The target was a DUF732 domain-containing protein from Mycobacteroides abscessus: MIRSITAAVVLALAFSPKAFADALDDQFVEHLRSVGIKVADSHMLVGNTAKTVCQMSQMGYGRAILVGAVQQDYPEYSDQTAGRFVSVAINNYCPS

The starting design was a 64-residue minibinder: SDEKRFADLMWYIFRAINNSPTSTLAKELEKFKERVSQMKDLDDEFKKAAQKAISMIEAKIESS

Predicted structure:
Amino acid sequence: MIRSITAAVVLALAFSPKAFADALDDQFVEHLRSVGIKVADSHMLVGNTAKTVCQMSQMGYGRAILVGAVQQDYPEYSDQTAGRFVSVAINNYCPS
Amino acid sequence: SDEKRFADLMWYIFRAINNSPTSTLAKELEKFKERVSQMKDLDDEFKKAAQKAISMIEAKIESS
Repeated sequence: MIRSITAAVVLALAFSPKAFADALDDQFVEHLRSVGIKVADSHMLVGNTAKTVCQMSQMGYGRAILVGAVQQDYPEYSDQTAGRFVSVAINNYCPS
Repeated sequence: SDEKRFADLMWYIFRAINNSPTSTLAKELEKFKERVSQMKDLDDEFKKAAQKAISMIEAKIESS
């Protein structure tokens, strides 16, 4: 039901780098909401926090540091919610 | 501790790289360099991490 729409969006955005970057942030926000995380900030700003999580993770910073850093940007997130944010951010923005 | 202070500084600078207009990044880079220079007894891994962040900012400024 939903996967064909996602695939079509990805293909349509392969021709525009800006539209592709915007779609990644939109896809990330949808992923956050699917795991129960409230997103009230702009999609670009929340995506930038997630990119920062990935950058710090690739430098070897541990999960506890990353959770605390996310909570500096979003102090309303519980430890559990910020931990989910970290996992989703790494999944969506870190190169494999 | 110095490790936590450094992690906070790295978070700050990556947030600046991701959120700031290029016109302000040179100022943010100079502030970052000054703060790093004030941290005594930084081990080599932290120094390497700071230099990598500096290189990323410089590359972003030059690509603008």

The site was mostly helical. Target residues V53, M56, M59, A69 and V70 offered a nonpolar surface, with Y61 in a nearby loop, while N48, T49, T52, Q55 and D73 supplied polar groups. The binder met it mainly with helix 1. All structures and outcomes here were computed rather than measured, so real binding could differ. Each mutant carried one swap in the binder and was compared with the parent sequence, meaning the best design up to that point.

The first swap was R15N, in helix 1. The arginine had hydrogen-bonded to target T49, rested against T52 and D73, and formed a salt bridge with D73. Predicted binding was reduced. The mutant could not be placed reliably on the target, perhaps because a short, neutral asparagine could neither span the gap nor pair with the aspartate's charge.

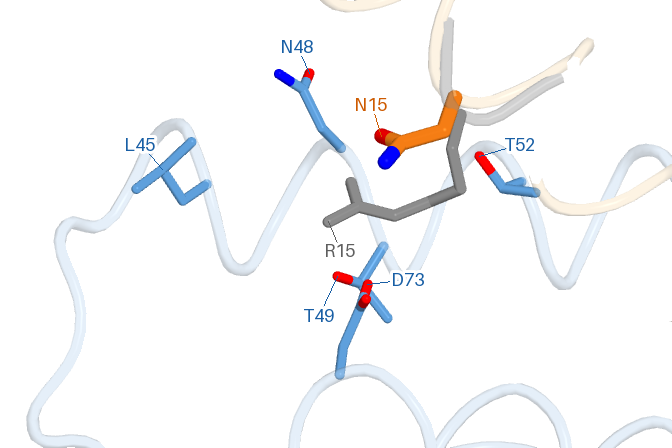
R15N, with the old side chain in gray, the new one in orange, and target residues including T49, T52 and D73 in blue. The close-ups each come from a single predicted structure, whose polar contacts are dashed; some don't hold up in repeat predictions, and the text doesn't count them.

Further along helix 1, N19T replaced an asparagine that had touched and hydrogen-bonded to target N48. This mutant came out behind in the prediction. Its binding mode was uncertain, but threonine's hydroxyl sits closer to the backbone and may have fallen short of N48.

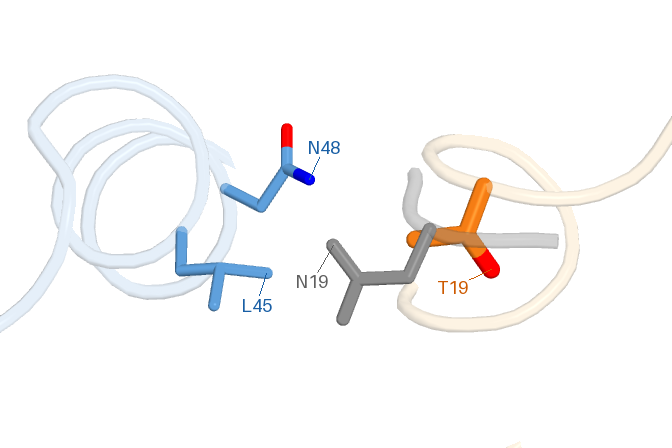
N19T beside target L45 and N48.

F14H changed a helix 1 phenylalanine that had lain across target T52, Q55, M56 and M59. The result was a predicted loss, with no dependable picture of the complex. The more polar histidine ring was probably a poor partner for the methionines.

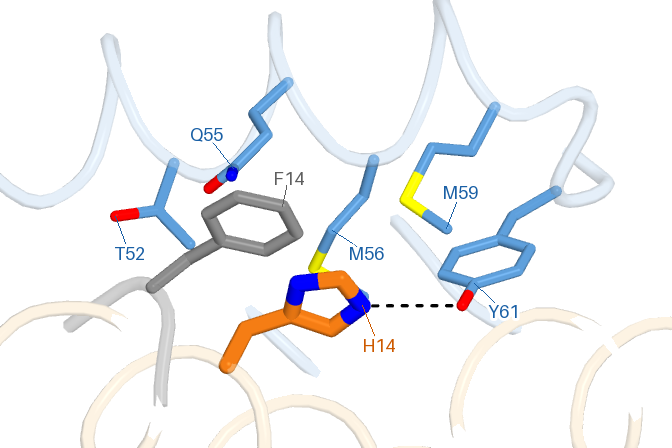
F14H with target T52, Q55, M56, M59 and Y61.

F14M offered that same patch a flexible, nonpolar chain in place of the ring. It also fell behind in the prediction, and its placement was unresolved. Hydrophobicity alone was apparently insufficient, which suggested that the flat, rigid shape of phenylalanine mattered too.

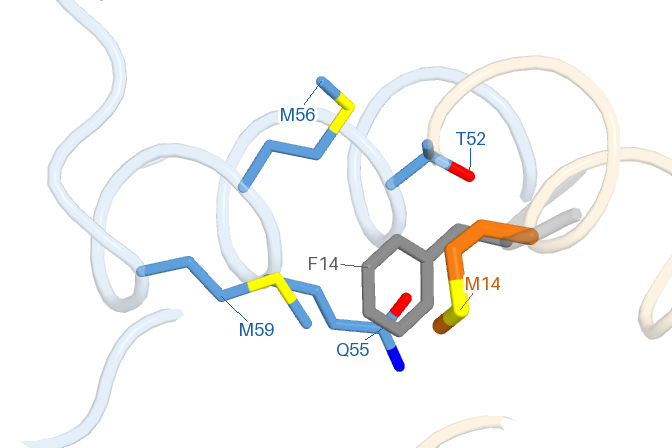
F14M with target T52, Q55, M56 and M59.

In helix 3, F46Y added a hydroxyl to a ring that had only grazed target Y61. Predicted binding was essentially unchanged, so the parent sequence stayed. The tyrosine made no lasting contact with the target, while binder A7 picked up one with target I65. Position 46 seemed too peripheral for the hydroxyl to matter.

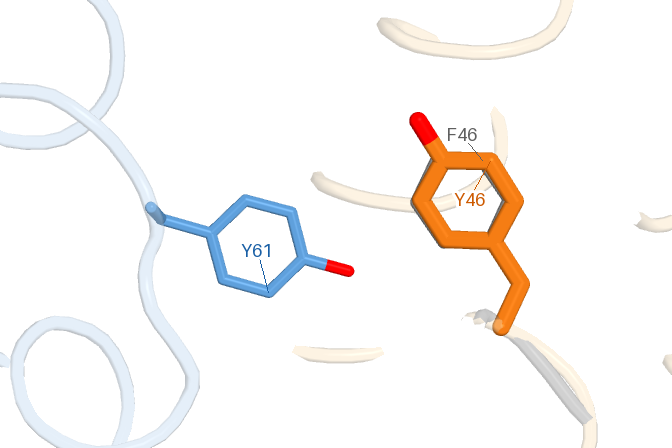
F46Y near target Y61, with the old binder overlaid on the new pose.

R15K exchanged one positive side chain for another, where arginine had engaged target T49, T52 and D73. The mutant came out ahead in the prediction and became the parent sequence. Lysine kept the hydrogen bond to T49, the contact with T52 and the salt bridge to D73, although it no longer pressed against D73. Together with R15N, this pointed to a need for positive charge on a long side chain. The contacts did not explain the advantage over arginine.

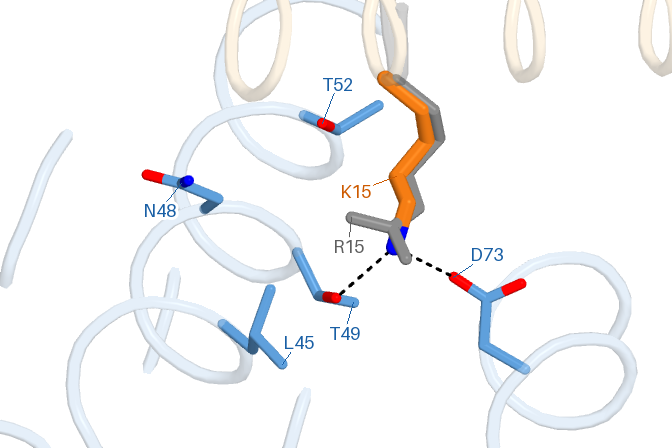
R15K among target L45, N48, T49, T52 and D73.

K52R made the opposite exchange in helix 3, where the binder's lysine had leaned on target M59. The prediction was about level, and the swap was not kept. Arginine found no consistent partner on the target, so the lysine's contact was probably a minor contribution.

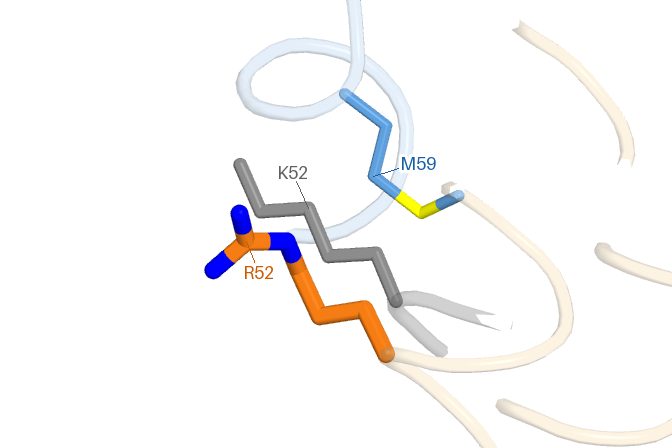
Binder swap K52R next to target M59.

M10Q put an amide in place of a helix 1 methionine that had nestled against target M56, M59 and Y61. Predicted binding was reduced. Glutamine still reached all of them, but binder N19 lost its packing against target N48. A likely cost was holding a polar group against a greasy surface, where it would give up hydrogen bonds to water for little in return.

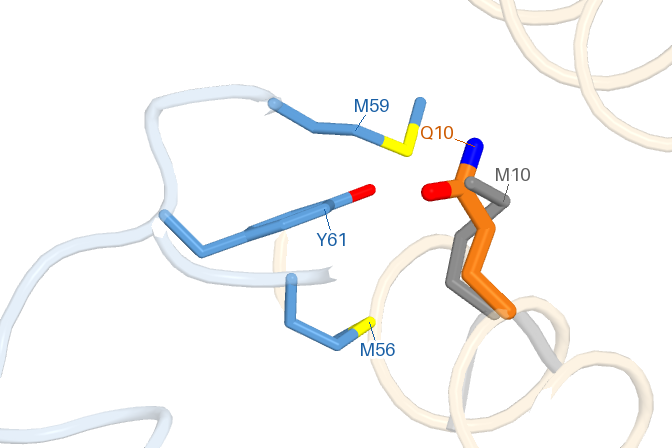
M10Q with target M56, M59 and Y61.

N19H returned to the asparagine that both packed against and hydrogen-bonded to target N48. The prediction put this mutant behind. Histidine preserved the hydrogen bond but lost the packing, while binder F14 gained a contact with target T52. Considered alongside N19T, this suggested that asparagine's particular size and shape counted, beyond its ability to form a hydrogen bond.

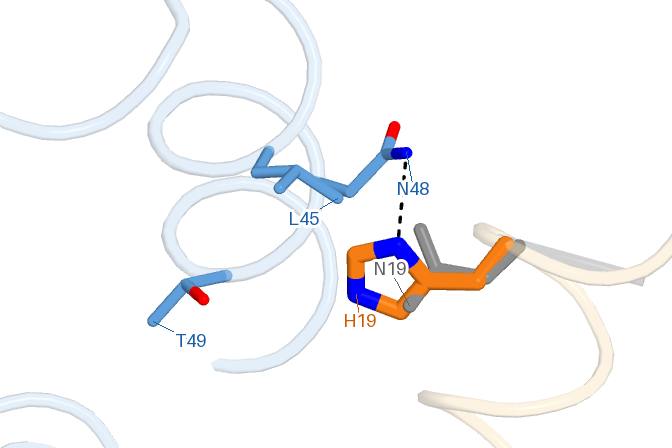
N19H near target L45, N48 and T49.

W11F shrank an aromatic side chain in the middle of helix 1. The tryptophan had contacted target T49, T52, V53, M56, A69, V70 and D73, and in this parent sequence it also hydrogen-bonded to D73. The predicted loss was large, and no credible bound arrangement emerged. Phenylalanine presumably left part of this broad surface uncovered, and it had no ring NH to offer the aspartate.

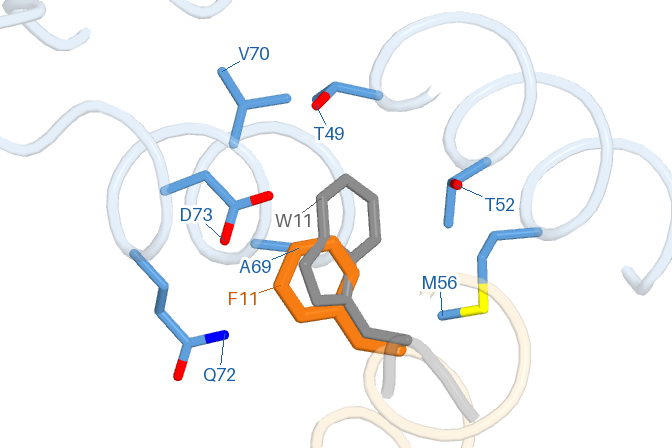
W11F overlaid on the earlier design's pose, with target residues including M56, A69, V70 and D73.

A49L enlarged a helix 3 alanine that had just brushed target M59. Predicted binding was improved, and the swap joined R15K in the parent sequence. Leucine settled against target M59 and Y61. Its longer nonpolar side chain probably let helix 3 help cover the hydrophobic patch that helix 1 already used.

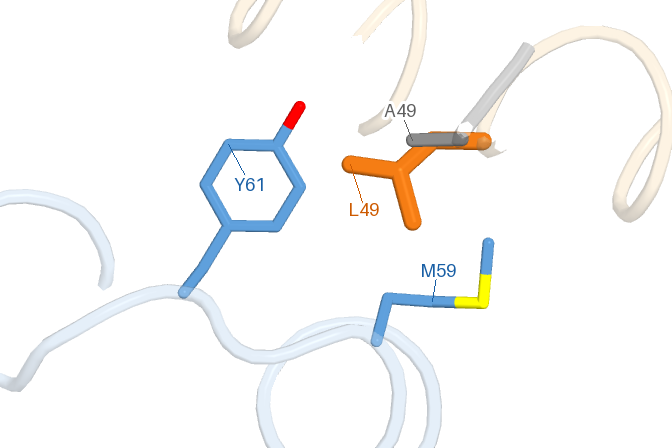
Binder swap A49L with target M59 and Y61.

F14H was then tried on this updated parent sequence, in which the phenylalanine sat against target Q55, M56 and M59. It came out far behind in the prediction, again without a well-defined complex. The added leucine evidently could not make up for a polar ring at position 14.

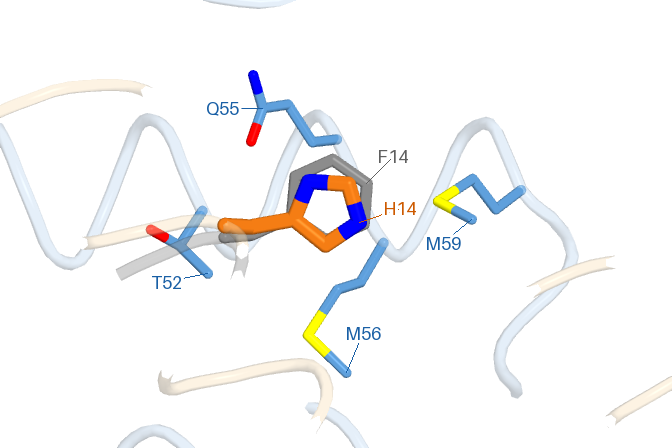
F14H beside target T52, Q55, M56 and M59.

D8R reversed the charge of a helix 1 aspartate that had made only glancing contact with target Q72. Predicted binding was sharply reduced, and the binder's position became uncertain. So faint a contact did not explain so large an effect. Arginine may have upset the local charge balance or been too bulky, but both ideas were conjecture.

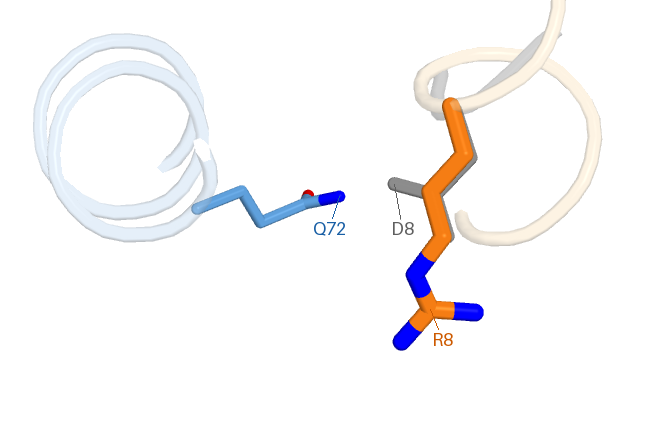
D8R near target Q72.

F14Y kept the ring that had covered target Q55, M56 and M59 and added a hydroxyl at its tip. A large predicted loss followed, with no trustworthy pose to inspect. The hydroxyl may have lacked room or a hydrogen-bonding partner. With histidine and methionine also disfavored, the patch appeared to select for both the shape and the nonpolar character of phenylalanine.

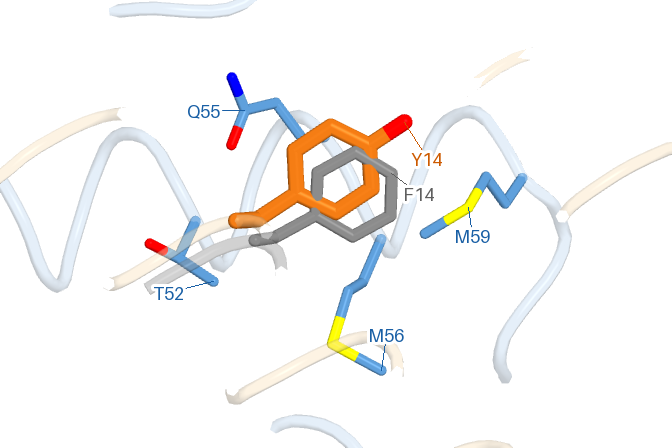
F14Y with target T52, Q55, M56 and M59.

A7W placed the largest side chain where a helix 1 alanine had rested on target Y61. The mutant finished far behind in the prediction and had no reliable fit to the target. If a methyl group already filled the space next to Y61, an indole would probably have pushed the helix away.

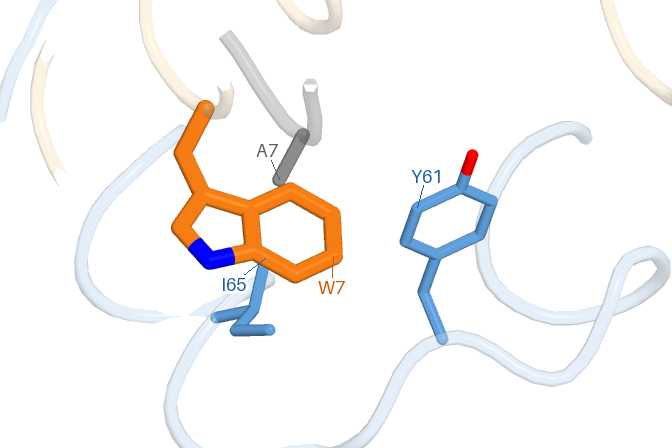
A7W with target Y61 and I65.

I17L replaced a helix 1 isoleucine that had made no persistent contact with the target. The predicted gain was large, and the swap was kept. Leucine only skimmed target Q55, too little to account for the result. Leucine generally suits a helix better than the beta-branched isoleucine does, so it may have steadied helix 1 or improved packing within the binder.

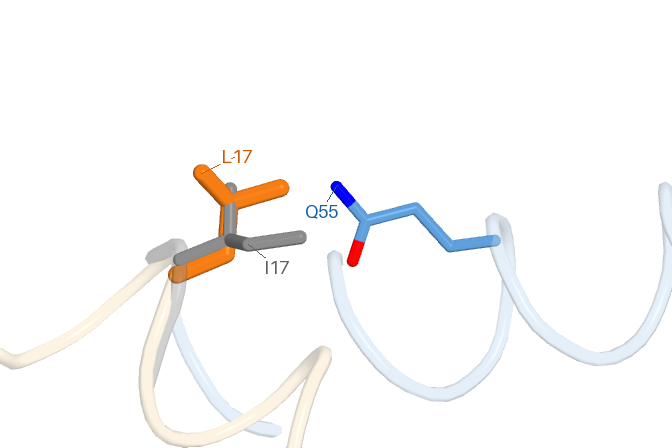
I17L beside target Q55.

The best design overall combined R15K, A49L and I17L, and came out far ahead of the starting design in the prediction: SDEKRFADLMWYIFKALNNSPTSTLAKELEKFKERVSQMKDLDDEFKKLAQKAISMIEAKIESS

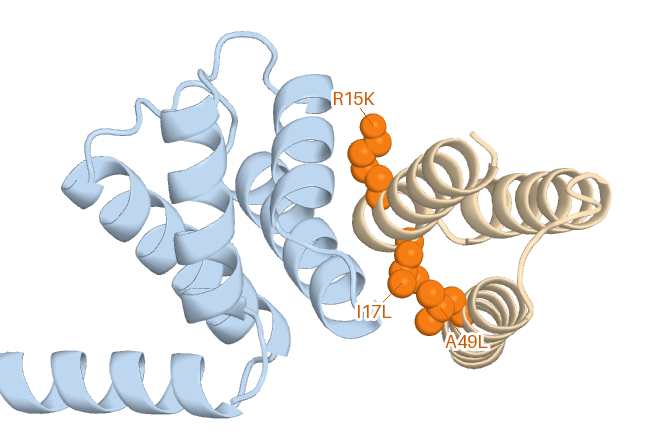
The final complex, with the target in pale blue, the binder in pale orange, and the side chains changed by R15K, I17L and A49L as orange spheres.

For a binder to this site, the predictions favored a helix with a closely fitted nonpolar center. On the binder, that meant tryptophan at 11, spanning the target surface around V53, M56, A69 and V70, and phenylalanine at 14, against target Q55, M56 and M59. Beside them, methionine at 10 suited the target's methionines and Y61, and a small alanine suited position 7.

The favored polar contacts were lysine at 15, paired with target D73, and asparagine at 19, against target N48. Binder N18 hydrogen-bonded to target N48, T52 and Q55, though it was never swapped and its importance went untested. From helix 3, binder L49 and K52 both rested on target M59 in the final complex, with leucine preferred to alanine at 49. Leucine was also favored at 17, despite hardly meeting the target.

The predictions argued against a smaller ring at 11, bulk at 7, a polar residue at 10, a short neutral one at 15, arginine at 8, and every replacement tried at 14 and 19. Positions 8 and 17 also showed that a residue with little target contact could still shift predicted binding greatly in either direction.